A binder for this site on RNA polymerase subunit sigma-24, from Lewinellaceae, faces a mostly helical surface where aliphatic and aromatic side chains lie among charged ones. It has to cover the oily parts without burying a charge that has no partner. All structures and changes in binding described here are computed, not measured.

Target sequence: MEQKPVSYTDEELVSLYTKKHNRRALGTLFQRYSHLVLGLCLDYLKNREDARDAVMDIFEKVARKLPDHPVDQFRPWLFFVSRNHCIDILRKQLKKASAEFSEGLFVESAGADRPIDKEERRIELLSEALSSLKPHQRDCITLFYLKGHSYDQVAQQTGYSEKEVKSYLQNGRRNLQNILTRLEHERAK

The starting design, a 65-residue minibinder: SLPAIDFLLKIVLYRYDMGPEERREMFREFMREVRENPGGDLDERVDRFMERVRRAREERERREQ

Predicted complex (target, then binder):
């Protein structure tokens, strides 16, 4: 009578990949986590094709990074890598949005001849500004604006009260403006 | 001086795969409300704007399914 098959832990699979060059171990990690990573990418990107492409890019990045960066806990590290990758994609989408609106769609917001390169500069700095926010503010802004969740949905996902969500959004918007203004000033030459 | 909200709203409009005319109309309506009522509650304006975006997305998704 066969005993229950031994399941490799994440850390054992990482060691097999990084130390023994066992590519099947990496494949097992991909199979184990691909649907969770896809779900995260769908939550950030709201586009099935972009999310599938992002999953493939993330696991390619994981394959490159693991040998050079030993990790104690693979699952939290994978989440960190995946989230950062999706934020980078959002930054690229911000540049596309700036280009579309700079072609005369939203120049009227200032009421004056505002140089398009200044607005594109602020958009490029937005990703940096978001990363400078406290985590609770960044998470609420990401869920509310970038993922389009309602106050109630943000509260459910974060565990914050709706009052806290509104406060974090309000303070986060103010802090973003201050950070963007500071970064724009520091980098003007 | 416009707050950081205008950048966020532009990103929201682009991300929800709306037609370019619908994006322009929603943004212009928001900016008009700001100009006409400068002392108004910004959180209420943002909430209404985001609700309109969510409704437009849901309506588009229904038509495609």
């Amino acid at each position: 009578m066969e005993q229950k098959p031994v399941s490799y832990t994440d850390e054992e699979l990482v060691s097999l990949y990084t130390k023994k060059h066992n590519r099947r171990a990496l494949g097992t990690l991909f199979q184990r986590y691909s649907h969770l990573v896809l779900g995260l990418c769908l939550d950030y990107l709201k586009n099935r094709e972009d999310a599938r492409d992002a999953v493939m890019d993330i696991f390619e990045k994981v394959a490159r990074k693991l040998p050079d960066h030993p990790v104690d806990q693979f699952r939290p590290w994978l989440f960190f890598v995946s989230r950062n990758h999706c934020i980078d994609i959002l930054r690229k989408q911000l540049k596309k949005a700036s280009a579309e609106f700079s072609e005369g769609l939203f120049v009227e917001s200032a009421g004056a001849d505002r140089p398009i390169d200044k607005e594109e500069r602020r958009i490029e700095l937005l990703s940096e500004a978001l990363s400078s926010l406290k985590p609770h503010q960044r998470d609420c802004i990401t869920l509310f604006y970038l993922k389009g969740h309602s106050y109630d949905q943000v509260a459910q996902q974060t565990g914050y009260s709706e009052k806290e969500v509104k406060s974090y959004l309000q303070n986060g918007r103010r802090n973003l403006q201050n950070i963007l203004t500071r970064l724009e000033h520091e980098r003007a030459k | 001086s416009l707050p950081a909200i205008d950048f966020l709203l532009k990103i929201v409009l682009y991300r929800y795969d709306m037609g370019p005319e619908e994006r322009r109309e929603m943004f212009r309506e928001f900016m008009r409300e700001v100009r006409e009522n400068p002392g108004g509650d910004l959180d209420e304006r943002v909430d209404r704007f985001m609700e309109r975006v969510r409704r437009a997305r849901e309506e588009r998704e229904r038509r495609e399914q």

This design is the current lead at the outset, although it cannot be placed on the target with confidence. Edits always refer to the binder.

Predicted affinity after F27H and D43Y stands below that of the current lead. Helix 2 trades a hydrophobic ring for a polar one, and helix 3 trades an acid for an aromatic. Neither design has a dependable pose, so contacts cannot explain the drop.

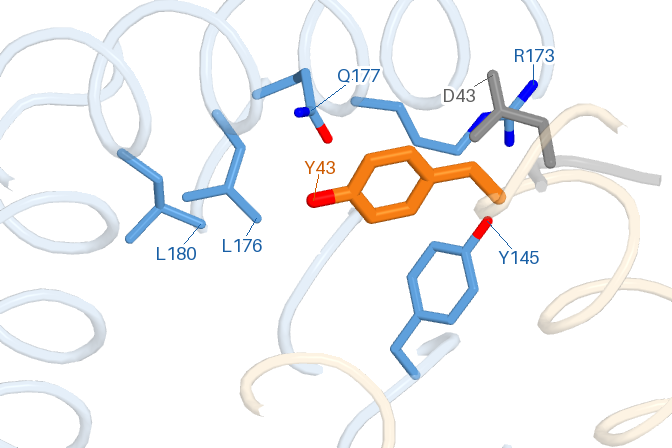
D43Y near target Tyr145, Arg173 and Gln177, with the old binder laid onto the new pose, the old side chain gray, the new one orange and the target's residues blue. Throughout, dashed lines are the polar contacts of just the one model drawn; the text counts only contacts that most of the models share.

What L9Y, K10E and L13I are expected to do to binding is weaken it. All lie in helix 1, and K10E reverses a charge. Placement remains uncertain and the cause unclear.

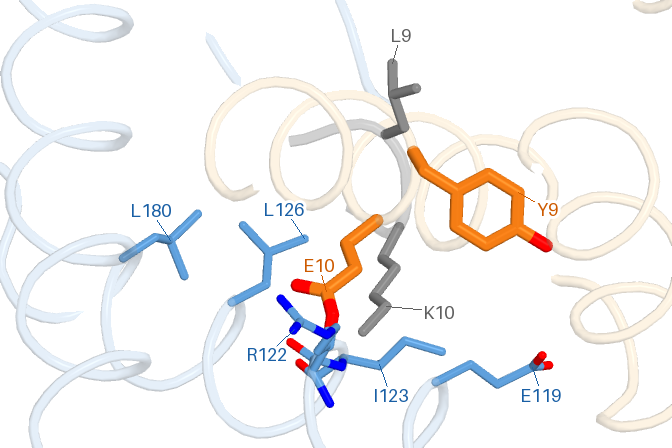
K10E and L9Y with target Glu119, Arg122 and Leu126, the old binder laid onto the new pose.

For the L8W, K10T, F27V variant, the modelled affinity declines. Helix 1 gains bulk and loses a positive charge, while helix 2 loses a ring. Again there are no trustworthy contacts to interpret.

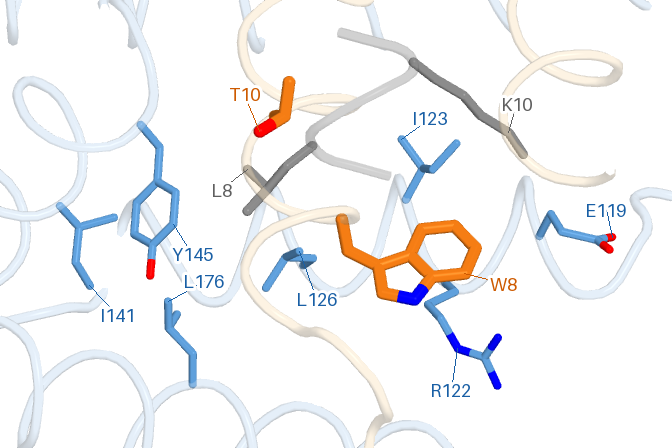
L8W and K10T with target Glu119, Ile123, Tyr145 and Leu176.

The interaction made by the D43E variant is predicted to keep roughly the strength of the current lead. Lengthening this helix 3 acid preserves its charge and leaves the pose unresolved. The starting design stays in place.

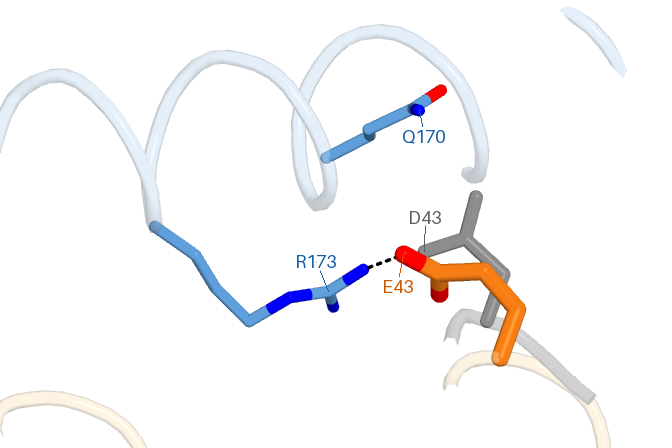
D43E with target Gln170 and Arg173.

For the A4I variant, the computed result for binding is a gain over the current lead. With Ala4 there was no settled pose. Now Ile4, near the start of helix 1, rests against target Arg173, Leu176 and Gln177, and its backbone hydrogen-bonds to Gln177. The larger, branched side chain probably anchors the helix by covering the leucine and the carbon stems of its polar neighbours, which a methyl group could scarcely reach. This variant becomes the current lead.

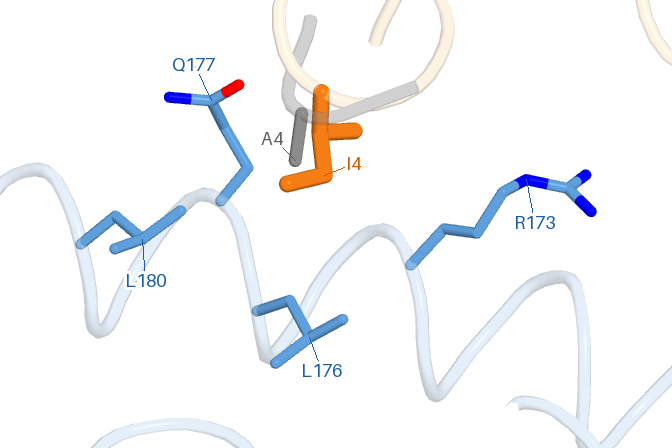
A4I with target Arg173, Leu176, Gln177 and Leu180.

Predicted affinity after P3S, F7L and D47N is about level with that of the current lead. Ser3, like Pro3, only grazes target Arg122 and Gln177. Leu7 keeps the phenylalanine's contacts with target Arg122 and Leu126 but no longer reaches Ile123. In helix 3, Asn47 lies against target Tyr151 as the aspartate did. The interface changes little, and the edits are not kept.

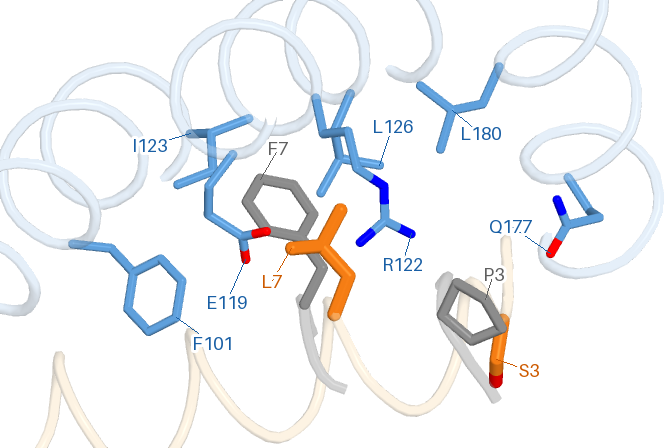
F7L and P3S with target Arg122, Ile123, Leu126 and Gln177.

The modelled effect of I4V, V12I and L13M is to weaken binding sharply. In the current lead, Ile4 sits on its patch around target Leu176, Val12 on target Tyr145 and Leu13 on target Phe101. The variant has no reliable pose. Shortening the anchor is a plausible cause, but either of the other helix 1 edits could contribute.

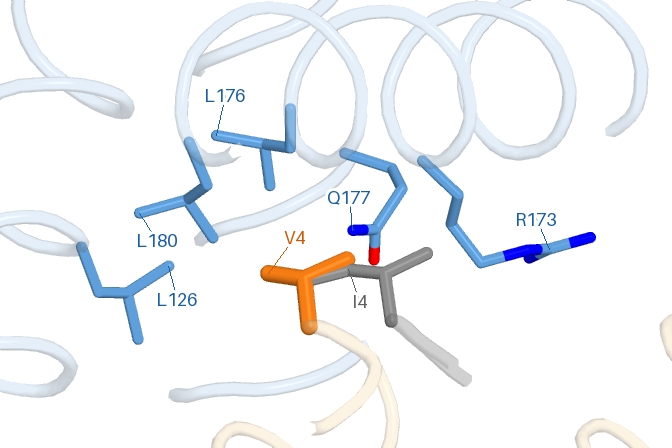
I4V with target Arg173, Leu176 and Gln177.

For the F7L, K10N, D47N variant, predicted affinity improves. The binder shifts, leaving Leu7 on target Ile123 and away from Arg122 and Leu126. Asn10 meets target Leu105, whereas Lys10 lay on Phe101, and Asn47 stays against target Tyr151. Elsewhere, binder Ile5 moves from target Arg173 to Tyr145, Ile11 takes over from Leu13 on target Phe101, Ser1 reaches target Arg122, and Tyr14 leaves target Ala97.

F7L and D47N brought no gain alongside P3S, so their value seems to depend on context, and the benefit here may come from reseating helix 1. All three edits enter the current lead.

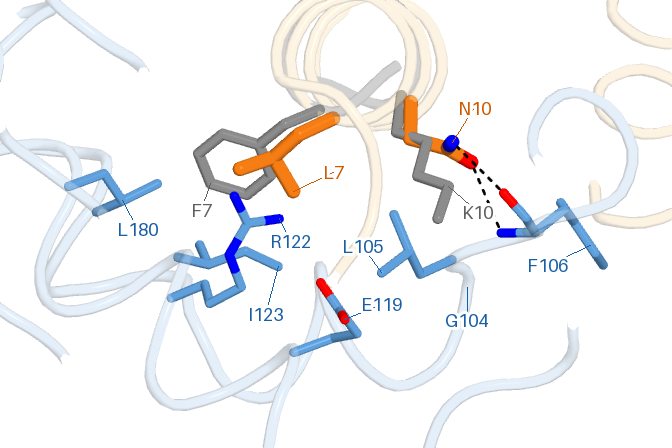
F7L and K10N with target Leu105, Phe106, Arg122 and Ile123.

The interaction made by the V12M, R24E, N47Q variant loses much of its computed strength against the current lead. Each edited residue had been touching a target ring: Val12 on Tyr145, Arg24 of helix 2 on Phe106, and Asn47 on Tyr151. The pose now becomes uncertain. Longer side chains may crowd the tyrosines, and glutamate suits an aromatic face less well than arginine does, but these effects cannot be separated.

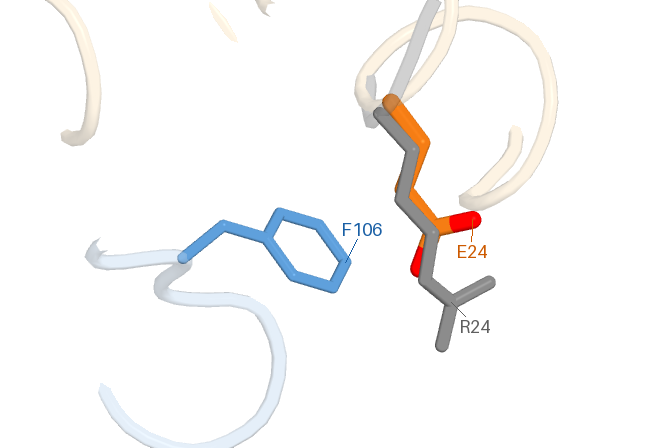
R24E with target Phe106, the variant laid onto the earlier design's pose.

For the L2M, I4F, P20Q variant, the predicted result is a large loss of binding relative to the current lead. Leu2 had lain against target Leu105 and Glu119, with a backbone hydrogen bond to Arg122, while Pro20 in helix 2 made no lasting contact. The variant finds no firm placement. A rigid ring may fit poorly where Ile4 sat, although the other edits share the suspicion.

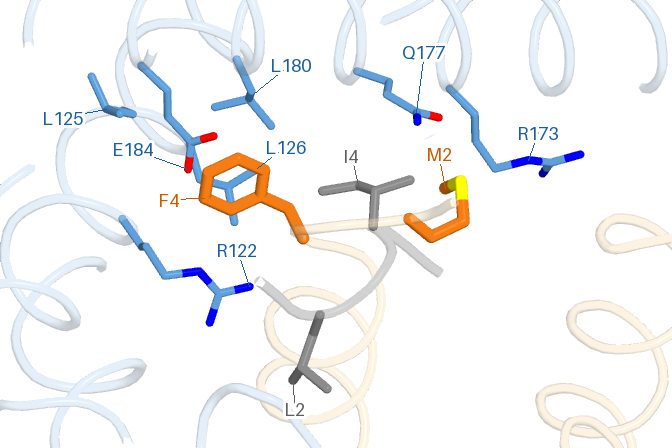
I4F and L2M with target Arg122, Leu126, Arg173 and Gln177.

Modelled affinity after I4R and R54K falls far below that of the current lead, and no credible pose remains. I4R introduces a positive charge where isoleucine had touched target Arg173. In helix 3, Arg54 had hydrogen-bonded to the backbone of target Gly148 and His149 and leaned on Ser150. Lysine keeps the charge but lacks the broad guanidinium group that can span neighbouring carbonyls. Either edit could be costly.

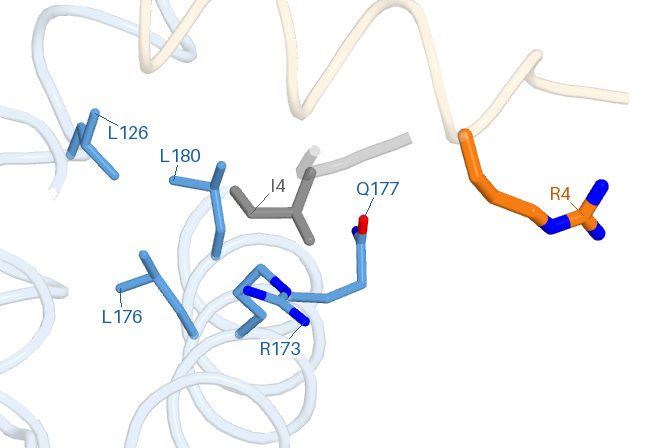
I4R with target Arg173, Leu176 and Gln177, the variant laid onto the earlier design's pose.

What I5W, L7K and R57L are predicted to do to binding is weaken it greatly. Ile5 had rested on target Tyr145, Leu7 on target Ile123, and Arg57 of helix 3 beside the like charge of target Lys46. The binder can no longer be placed reliably. Any relief from removing that repulsion is presumably outweighed, perhaps by the bulk and charge added to the hydrophobic face of helix 1.

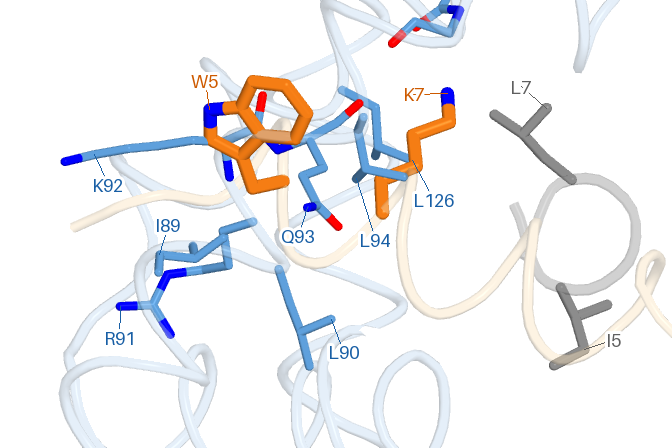
I5W and L7K with target Leu90, Leu94, Arg122 and Ile123, the variant laid onto the earlier design's pose.

For the P3S, N10K, R23K variant, computed affinity improves. Pro3 only brushed target Gln177, whereas Ser3 hydrogen-bonds to target Arg122. Asn10 touched target Leu105, while the restored Lys10 lies along Phe101 and Phe106 and forms a salt bridge with Glu119. In helix 2, Lys23 gives up the arginine's contact with target Phe106 and merely skims Leu105. Binder Ile5 returns from target Tyr145 to Arg173, Tyr14 regains target Ala97, Ser1 leaves target Arg122, and Asp6 comes close to the like charge of target Glu119.

This sequence differs from the earlier P3S, F7L, D47N variant only by R23K. That edit therefore appears to matter, though its own faint contact does not explain why; it may leave room for Lys10 at Phe106. All three edits join the current lead.

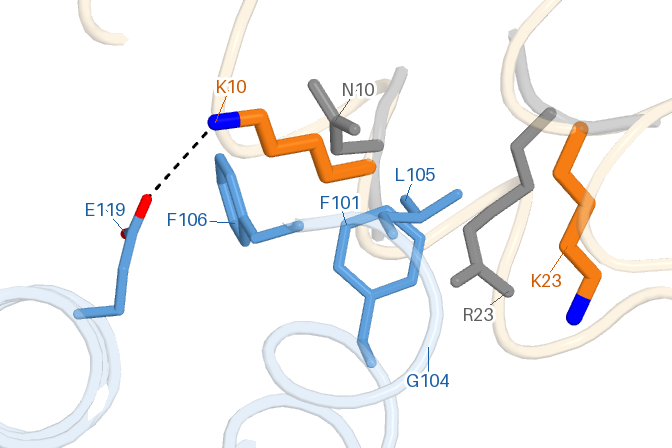
N10K and R23K with target Phe101, Leu105, Phe106 and Glu119.

The interaction made by the I4F, D6E, D43H variant is expected to be much weaker than that of the current lead. Phenylalanine again displaces the Ile4 anchor, and Glu6 retains the negative charge that sat near target Glu119. His43 replaces an aspartate that hydrogen-bonded to target Gln170 and formed a salt bridge with Arg173. With the pose now in doubt, both the anchor and the ion pair are candidate causes.

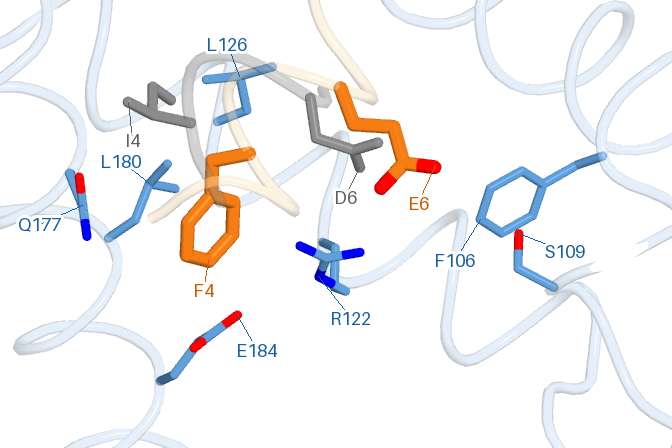
I4F and D6E with target Phe106, Arg122, Leu126 and Gln177.

For the D6A, Y16S variant, the predicted result is a gain in binding over the current lead. Asp6 sat near target Glu119, and Tyr16, in the loop after helix 1, barely reached target Lys147 and Gly148. Neither replacement makes a persistent contact. Binder Arg15 also loses its hydrogen bond to the backbone of target Tyr44 and its contact with Leu146, and Arg57 leaves target Lys46. Relief of charge repulsion, together with alanine's preference for helices, could explain the gain, but Y16S is not tested separately. Both edits are kept.

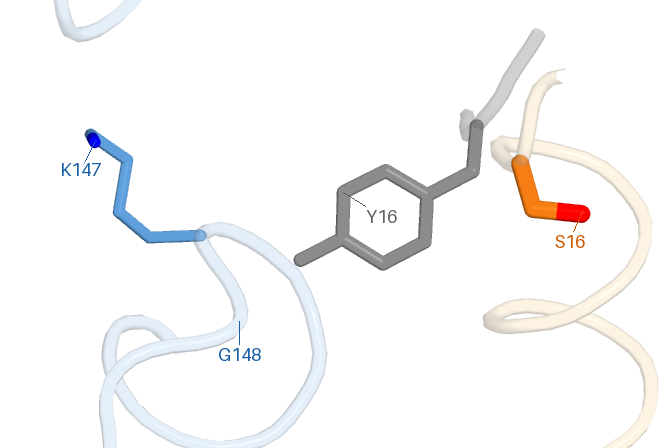
Y16S with target Lys147 and Gly148.

This variant is the best overall, with a confidently modelled interface and far stronger predicted binding than the start. It carries P3S, A4I, D6A, F7L, Y16S, R23K and D47N.

Final sequence: SLSIIALLLKIVLYRSDMGPEEKREMFREFMREVRENPGGDLDERVNRFMERVRRAREERERREQ

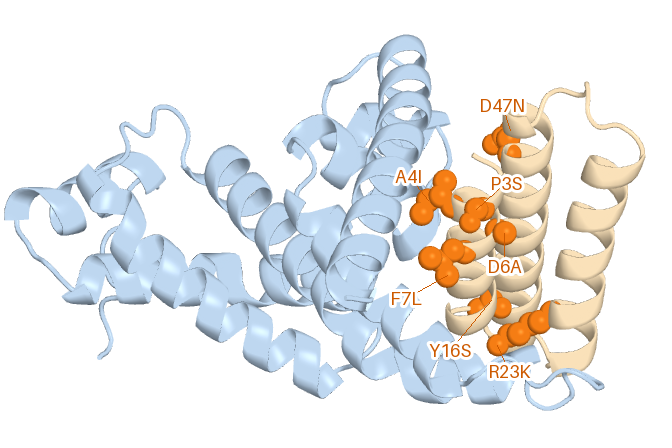
The whole final complex, with the target pale blue, the binder pale orange and the side chains that differ from the start as orange spheres.

The predictions favor a hydrophobic face on helix 1 built from medium-sized aliphatic side chains. Ile4, on target Arg173, Leu176 and Gln177, has the clearest support, since it brings a gain on its own. Around it, Ile5 and Leu8 meet target Arg173, Leu7 meets Arg122 and Leu126, and Ile11 meets Leu94. Binder Leu8, Leu9 and Val12 gather on target Tyr145, joined from helix 3 by Val46 and Met50, which also cover Phe144.

At the edges, the models favor polar groups with partners. Binder Ser3 hydrogen-bonds to target Arg122, Lys10 crosses the phenylalanines to Glu119, and Tyr14 hydrogen-bonds to Glu100. On helix 3, Asp43 pairs with target Gln170 and Arg173, Asn47 lies on Tyr151, and Arg54 binds the loop backbone at Gly148 and His149. A small neutral residue suits binder position 6, and lysine appears preferable to arginine at 23.

The changes to avoid, on evidence from combined edits, are a shorter, aromatic or charged residue at binder position 4, added bulk or charge on the hydrophobic face, an acid near target Glu119, and loss of the polar contacts made by binder Asp43 and Arg54.